The binder, an antibody Fv, covers a surface formed by two helical stretches and their neighboring loops on a P-II family nitrogen regulator from an Omnitrophica bacterium. All structures and outcomes here are computed predictions, not laboratory measurements.

Target: MELLIIILNREDYLQKILSLLVEAGVKGATIINSEGLGHFLAYEVPIFAGLRHLIGERKGANRTILAVIEEEVFSKFKELLHEEEIDFTQSQTGIIVTIPIKEVIKHKP

Starting design: VH: QVQLVQSGAEVKKPGSSVKVSCKASGYDFKYPRIHWVRQAPGQGLEWMGWIFSEYGLTQYNEKFKGRVTITADKSTSTAYMELSSLRSEDTAVYYCARSEKGMAYWGQGTTVTVSS VL: DIQMTQSPSSLSASVGDRVTITCKASQNIYDYVAWYQQKPGKAPKSLISSKFSADSGVPSRFSGSGSGTDFTLTISSLQPEDFATYFCQQRIRLPPTFGQGTKVEIK

Structure prediction before any mutation:
């Protein structure tokens, strides 16, 4: 079991990524509205307002997706991302991280 | 060079089943999803489902849920689509298609005719 | 399901004409649209699978445009081999759905 964490800066990818998670067999996911540090500094701290042209004209809000998954689901998801040409190594896309889970307590149907 | 070769035309009676095959040949394999799409005479295209053959993972159009089964045999590089409880409305050309890096390869199609 | 509605359902054109085919999605699909060509008795052929540019091996006279719900396939100078039926498809959600098709006929 792993905790999947997706920090997503590309709003236009959100629906597709959620669809691919479902296709890979994810049973549930939580979507959080979030903000990156660079965006906070550029728009909320006046001394850093000059950063706005460095981080582009995009809204700085991003999305964070959390899911508890089996390792097989993550393997399928990565392959589906590749097939759909969604590449997190590209600038301004985001980060995918998995963390091993020691223990899970949840409803078992 | 990848080719998708489908089984031949079939004539079936209402209430029966059909199983169409799709064999990849000349295949330089990378984890492809195989889609099944049908086209009734004079009609548009209708997606039926796909299989990710490496894992046996499938997704189906809810319209066909309970009637369609998609399988694969990795040893022969062949995918199968079986449609049960056939009706006259299932008369169509059935295609398999592969999608990779935003490109699609299509089989030649298999005509299935359902008549009494 | 996301409905894709094409217009026109058919058109007549001459070699050399500029042809446009439109496709409207029932909800926002961003730019997740694909375009296919189908000749009588043949399987569909992918023209544009992503980003509105013609796929590899497809003539550059084919291009896509649009965003959100409204999309256009353009053939900049119609050739004799382009007389066919054209379909749009949304690729954002399952089930992927196709437009009803646009038949391009010789005038």
């Amino acid at each position: 079991m792993e905790l999947l964490i997706i920090i997503l800066n590309r709003e236009d990818y959100l629906q597709k990524i959620l669809s691919l998670l479902v296709e890979a067999g994810v049973k549930g996911a939580t979507i959080i509205n979030s903000e990156g540090l660079g965006h906070f500094l550029a728009y909320e701290v006046p001394i850093f307002a000059g950063l706005r042209h460095l981080i582009g004209e995009r809204k700085g809000a991003n999305r964070t997706i959390l899911a508890v998954i089996e390792e097989e689901v993550f393997s399928k998801f990565k392959e589906l991302l590749h097939e759909e040409e969604i590449d997190f190594t590209q600038s301004q896309t985001g980060i995918i991280v998995t963390i091993p889970i020691k223990e899970v307590i949840k409803h078992k149907p | 060079q990848v080719q998708l070769v489908q089984s031949g035309a079939e004539v079936k009676k209402p209430g029966s089943s059909v199983k169409v095959s799709c064999k990849a040949s000349g295949y330089d394999f990378k984890y492809p999803r195989i889609h099944w799409v049908r086209q009734a005479p004079g009609q548009g295209l209708e997606w039926m489902g796909w299989i990710f053959s490496e894992y046996g993972l499938t997704q189906y159009n809810e319209k066909f849920k309970g009637r369609v089964t998609i399988t694969a045999d990795k040893s022969t590089s062949t995918a199968y689509m079986e449609l049960s409880s056939l009706r006259s409305e299932d008369t169509a050309v059935y295609y398999c298609a592969r999608s990779e890096k935003g490109m699609a390869y299509w089989g030649q199609g298999t005509t299935v005719t359902v008549s009494s | 399901d996301i409905q894709m509605t094409q217009s026109p359902s058919s058109l007549s054109a001459s070699v050399g004409d500029r042809v446009t085919i439109t496709c409207k999605a029932s909800q926002n699909i961003y730019d997740y649209v694909a375009w296919y060509q189908q000749k009588p008795g043949k399987a569909p052929k992918s023209l544009i699978s992503s980003k509105f540019s013609a796929d590899s091996g497809v003539p550059s006279r084919f291009s896509g445009s649009g965003s959100g719900t409204d999309f256009t396939l353009t053939i900049s100078s119609l050739q004799p081999e382009d007389f066919a039926t054209y379909f749009c498809q949304q690729r954002i959600r399952l089930p992927p759905t196709f437009g009803q098709g646009t038949k391009v006929e010789i005038k």

H: and L: mark the binder's heavy and light chains, and residues without a prefix belong to the target. Numbering runs sequentially along each chain. Each variant is built on the working design, the best one so far.

## Variant 1: L:R93V

L:R93, in CDR-L3, has no assignable contacts because the starting design cannot be placed confidently on the target. Against that design, L:R93V likely wins on binding. The valine packs against Q15, where a compact, neutral side chain may fit better than a long, charged one. The substitution is kept.

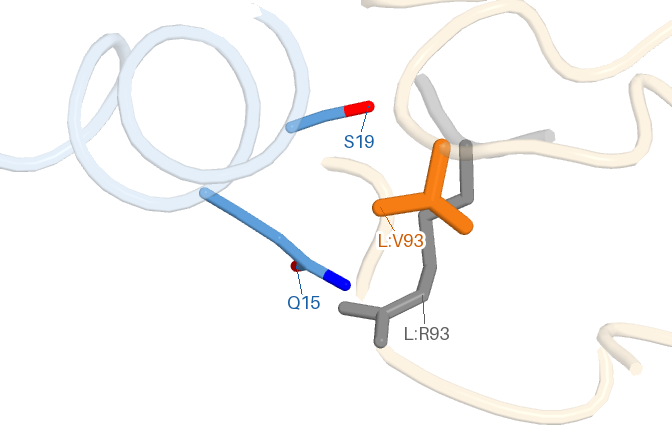
L:R93V near target Q15 and S19, with the old side chain gray, the new one orange and target residues blue. Throughout, dashed lines are the polar contacts of just the one model drawn; the discussion ignores those that don't recur across predictions.

## Variant 2: L:R91P

L:R91, also in CDR-L3, forms a salt bridge with E84 and hydrogen-bonds to K16 through its backbone. The complex bearing L:R91P is likely far looser than that of the working design. No reliable pose emerges. Proline removes the charge and constrains the backbone, and either could be responsible. The arginine stays.

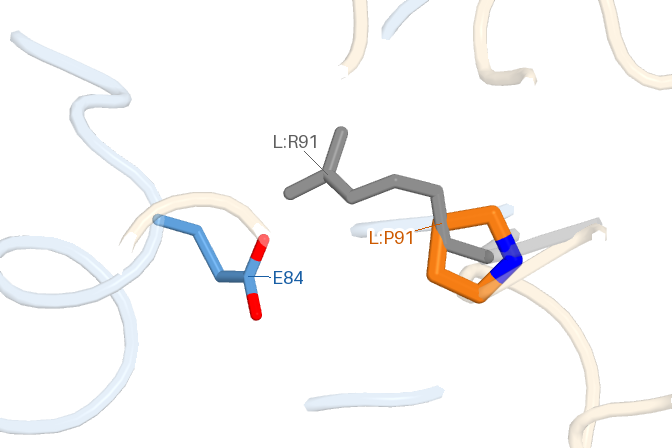
L:R91P, laid onto the earlier design's pose, with target E84.

## Variant 3: L:R91A/L:V93D

This pair replaces the arginine that engages K16 and E84 and the valine resting on Q15. With both substitutions, the working design is expected to remain the better binder by far. The pose is again uncertain. Loss of the E84 salt bridge would explain both results at L:91, although the added aspartate may contribute here. Neither change is kept.

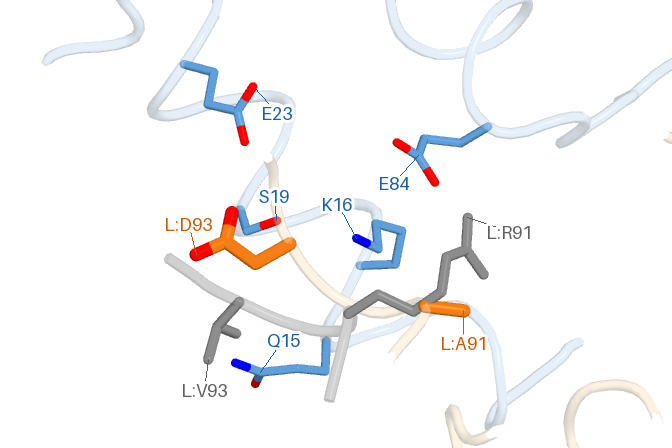
L:R91A/L:V93D with target Q15, K16, S19, E23 and E84.

## Variant 4: L:I92L

L:I92 lies against Q15 and K16. Upon substitution with leucine, the complex is predicted to form about as readily. Leucine preserves that packing and adds a backbone hydrogen bond to K16. Elsewhere, H:L57 reaches K76 while L:V93 loses Q15, so gains and losses may cancel. Isoleucine is retained.

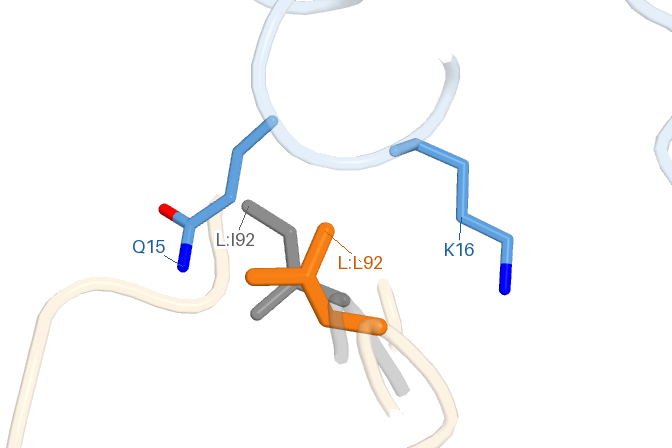
L:I92L beside target Q15 and K16.

## Variant 5: H:Y55V

H:Y55, in CDR-H2, packs against K76 and E79. With valine in its place, the binder is predicted to underperform the working design. It no longer settles into a dependable pose, perhaps because valine is too short to cover these long side chains. Tyrosine stays.

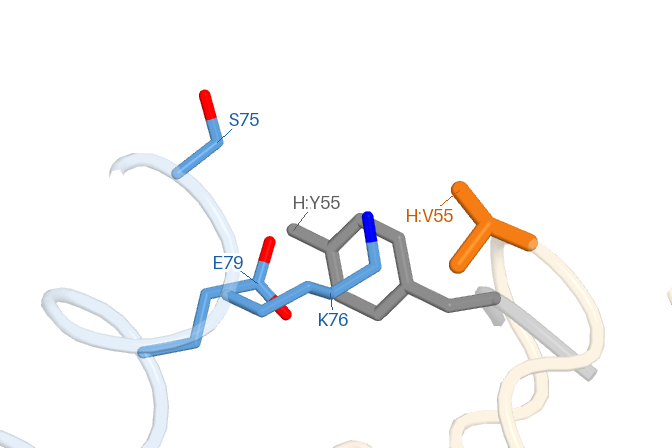
H:Y55V near target S75, K76 and E79.

## Variant 6: H:P32N

H:P32, in CDR-H1, only grazes E83. When introduced, H:P32N is predicted to impair binding. The pose becomes uncertain, which so slight a contact does not explain. Proline may help shape the loop that carries H:R33, and it is retained.

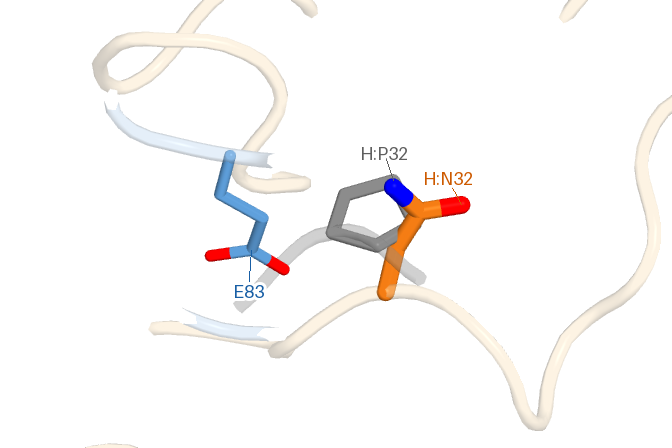
H:P32N near target E83.

## Variant 7: H:R33Y

H:R33 forms salt bridges with E23, E83 and E84 and packs against L80. Against the working design, H:R33Y likely loses heavily on binding. The variant cannot be placed with confidence. Tyrosine offers bulk but no positive charge, which this cluster of carboxylates probably needs. The arginine stays.

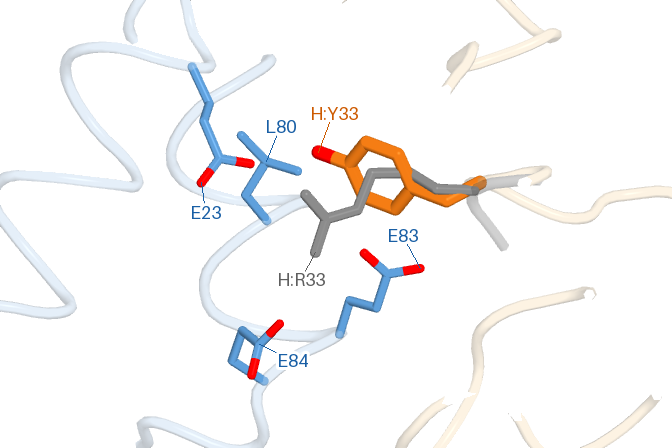
H:R33Y, laid onto the earlier design's pose, with target E23, L80, E83 and E84.

## Variant 8: L:Y32W/L:P96Y

L:Y32, in CDR-L1, rests on K16, while L:P96, in CDR-L3, makes no lasting contact. The complex bearing L:Y32W/L:P96Y is likely tighter than that of the working design. Tryptophan packs against Y13, K16 and I86 and hydrogen-bonds to the D12 backbone, and the new tyrosine hydrogen-bonds to K16 and E23. Both larger side chains plausibly help, but their shares cannot be separated. Both are carried forward.

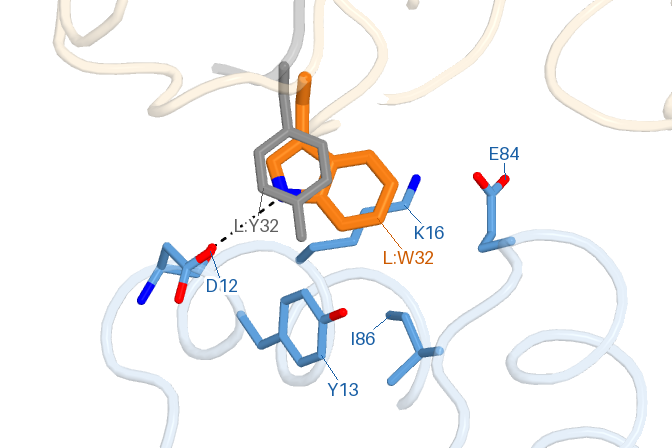
L:Y32W with target D12, Y13, K16, E84 and I86.

## Variant 9: L:W32F

L:W32 now spans Y13, K16 and I86 and bonds to the D12 backbone. If phenylalanine replaces it, the working design is expected to be the better binder. Phenylalanine touches only K16, as tyrosine did. The indole's breadth, and possibly its NH donor, therefore seems to matter. Tryptophan stays.

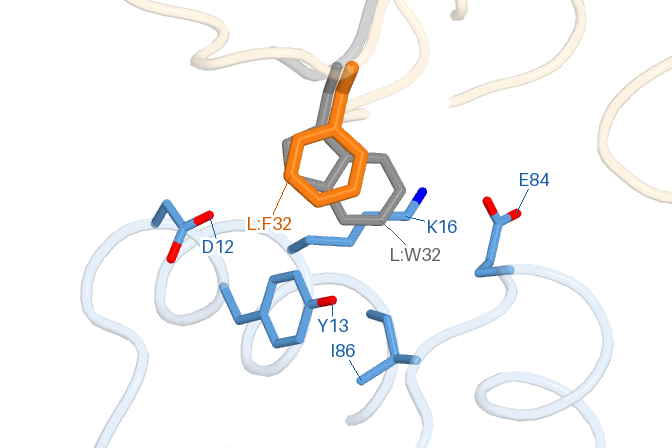
L:W32F with target D12, Y13, K16, E84 and I86.

## Variant 10: H:E100Q

H:E100, in CDR-H3, has no persistent target contact. Upon H:E100Q, the modelled complex forms about as readily. Glutamine merely brushes E83, suggesting that the original charge is too peripheral to cost much. The change is not adopted.

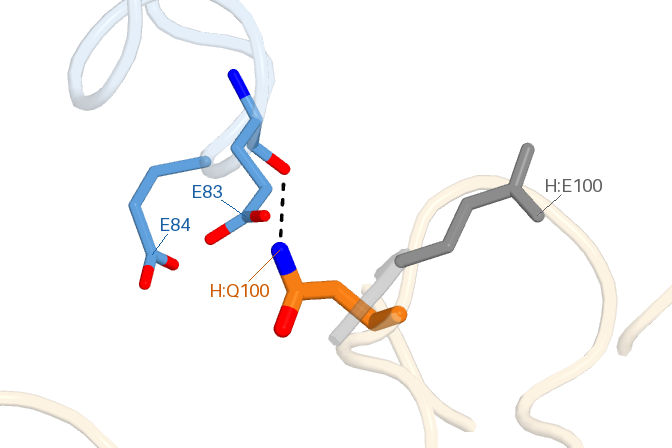
H:E100Q near target E83 and E84.

## Variant 11: H:Q59K

H:Q59, in CDR-H2, packs against E23 and hydrogen-bonds to its backbone. With H:Q59K in place, the binder roughly matches the working design in predicted binding. Lysine keeps the packing but loses the hydrogen bond and forms no salt bridge. Proximity to an acid evidently does not guarantee a useful ion pair. Glutamine stays.

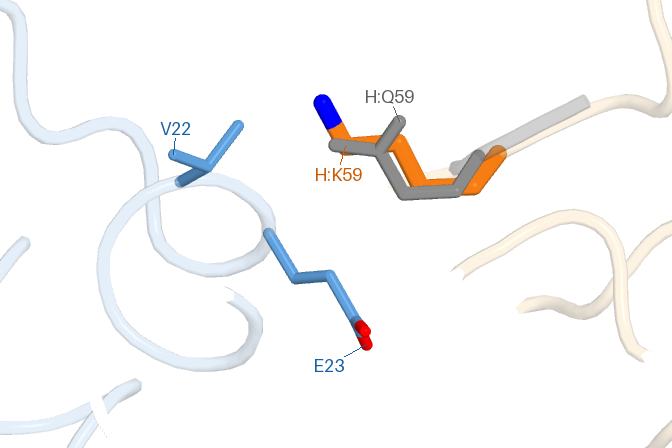
H:Q59K beside target V22 and E23.

## Variant 12: L:S53K

L:S53, in CDR-L2, makes no steady contact with the target. When introduced, L:S53K has essentially no effect on computed binding. Lysine finds no partner either, probably because the position is too distant. Serine is retained.

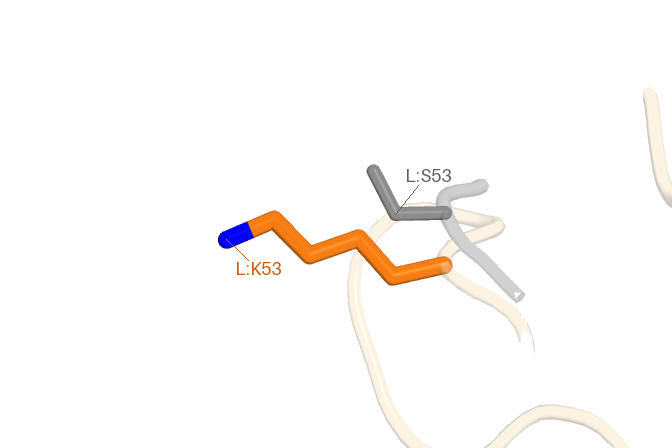
L:S53K, with no target residue close enough to draw.

## Variant 13: H:Y55H

H:Y55 still lies across K76 and E79. Against the working design, H:Y55H likely ties on binding. Histidine preserves both contacts and adds a hydrogen bond to E79. Taken with the valine result, this suggests that a flat ring matters more than the extra bond. Tyrosine stays.

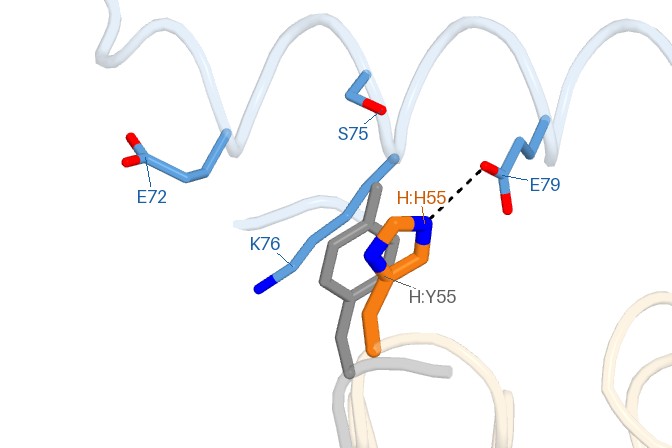
H:Y55H with target E72, S75, K76 and E79.

## Variant 14: L:N28F

L:N28, in CDR-L1, makes only glancing contact with Q15. The complex bearing L:N28F is likely about as tight as before. The ring also just skims Q15, so it presumably buries little surface. Asparagine is retained.

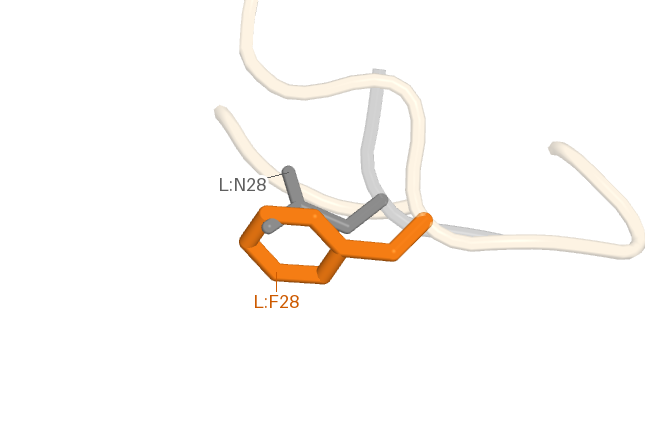
L:N28F, with no target residue near enough to show.

## Variant 15: L:D31Q

L:D31, in CDR-L1, sits close to D12, which is also negatively charged. With L:D31Q, the working design is expected to be outperformed as a binder. Glutamine hydrogen-bonds to D12, although L:Y96 loses its bond to K16. Exchanging repulsion for a compatible polar contact probably outweighs that loss. The substitution is kept.

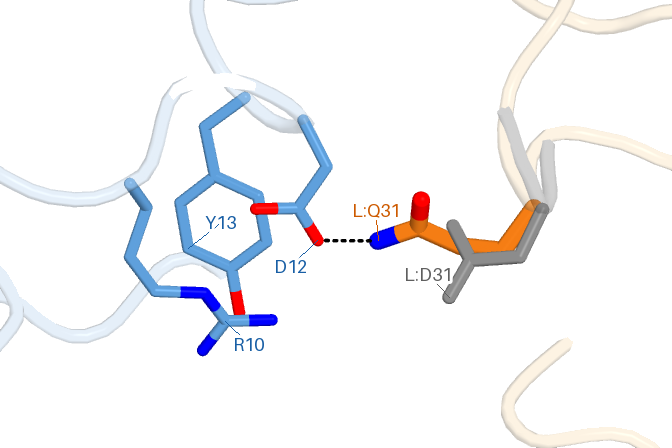
L:D31Q near target R10, D12 and Y13.

## Variant 16: H:L57Y

H:L57, in CDR-H2, packs against A24. Upon H:L57Y, the complex is predicted to form more readily. Tyrosine packs against A24 and K76 and hydrogen-bonds to the backbone at E23 and G25. In addition, H:F52 gains contact with K76, H:Y55 reaches E72, and H:K101 forms a backbone-to-backbone hydrogen bond with E83. A ring with a polar tip appears to suit the end of this helix and may seat the heavy chain better. It is carried forward.

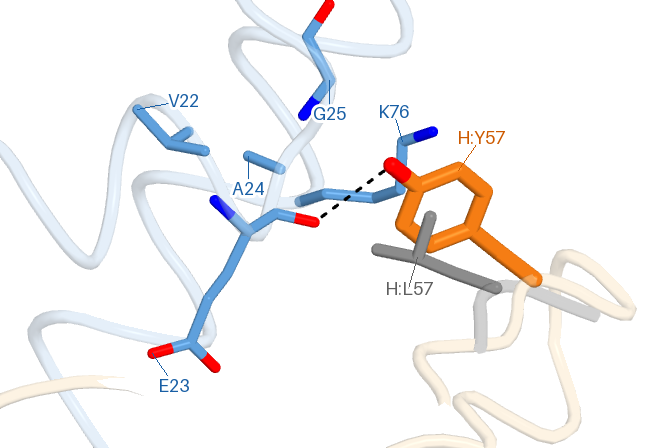
H:L57Y with target V22, E23, A24, G25 and K76.

## Variant 17: H:K101Y

H:K101, in CDR-H3, packs against E85, forms a salt bridge with it, and bonds backbone to backbone with E83. With H:K101Y in place, predicted binding roughly matches that of the working design. Tyrosine keeps the packing and the backbone bond, so the salt bridge seems dispensable, or else is offset by the ring. Lysine stays.

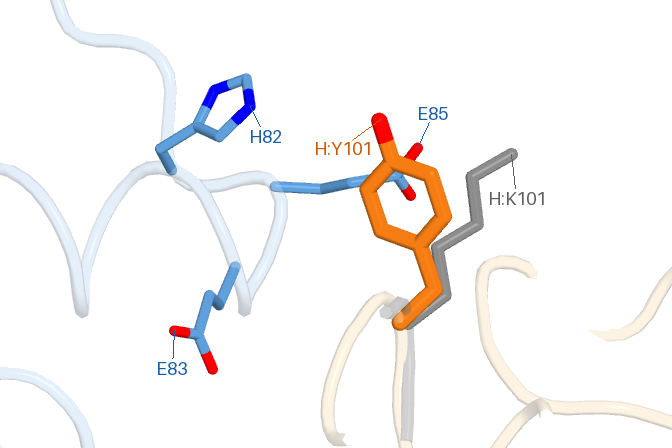
H:K101Y near target H82, E83 and E85.

## The resulting design

The best design is variant 16, which carries H:L57Y/L:D31Q/L:Y32W/L:R93V/L:P96Y. It is predicted to bind far better than the starting design, though confidence in its interface is only moderate.

Final design: VH: QVQLVQSGAEVKKPGSSVKVSCKASGYDFKYPRIHWVRQAPGQGLEWMGWIFSEYGYTQYNEKFKGRVTITADKSTSTAYMELSSLRSEDTAVYYCARSEKGMAYWGQGTTVTVSS VL: DIQMTQSPSSLSASVGDRVTITCKASQNIYQWVAWYQQKPGKAPKSLISSKFSADSGVPSRFSGSGSGTDFTLTISSLQPEDFATYFCQQRIVLPYTFGQGTKVEIK

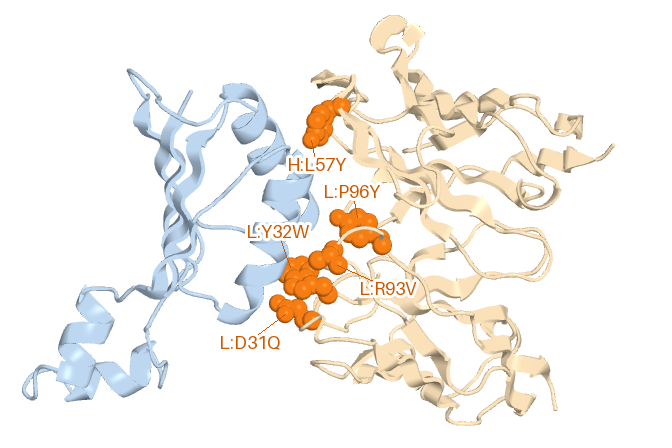
The whole final complex, with the target pale blue, the binder pale orange and side chains that differ from the start as orange spheres.

## What this target wants

The predictions favor arginines at the acidic center of the site: H:R33 against E23, E83 and E84, and L:R91 against E84. Around them, they favor aromatic side chains that reach the surface. These are tryptophan at L:32 over Y13, K16 and I86, tyrosine or histidine at H:55 along K76, and tyrosine at H:57 by the E23 and G25 backbone. L:Y96 also bonds to E23, though it was never tested alone.

Near D12, the predictions favor a neutral polar residue at L:31. Near Q15, they favor valine over arginine at L:93 and accept isoleucine or leucine at L:92. They argue against removing either central arginine, shrinking L:W32, putting valine at H:55, replacing H:P32 with asparagine, or facing D12 with another acid. Extra charge or bulk is expected to add little where it finds no partner.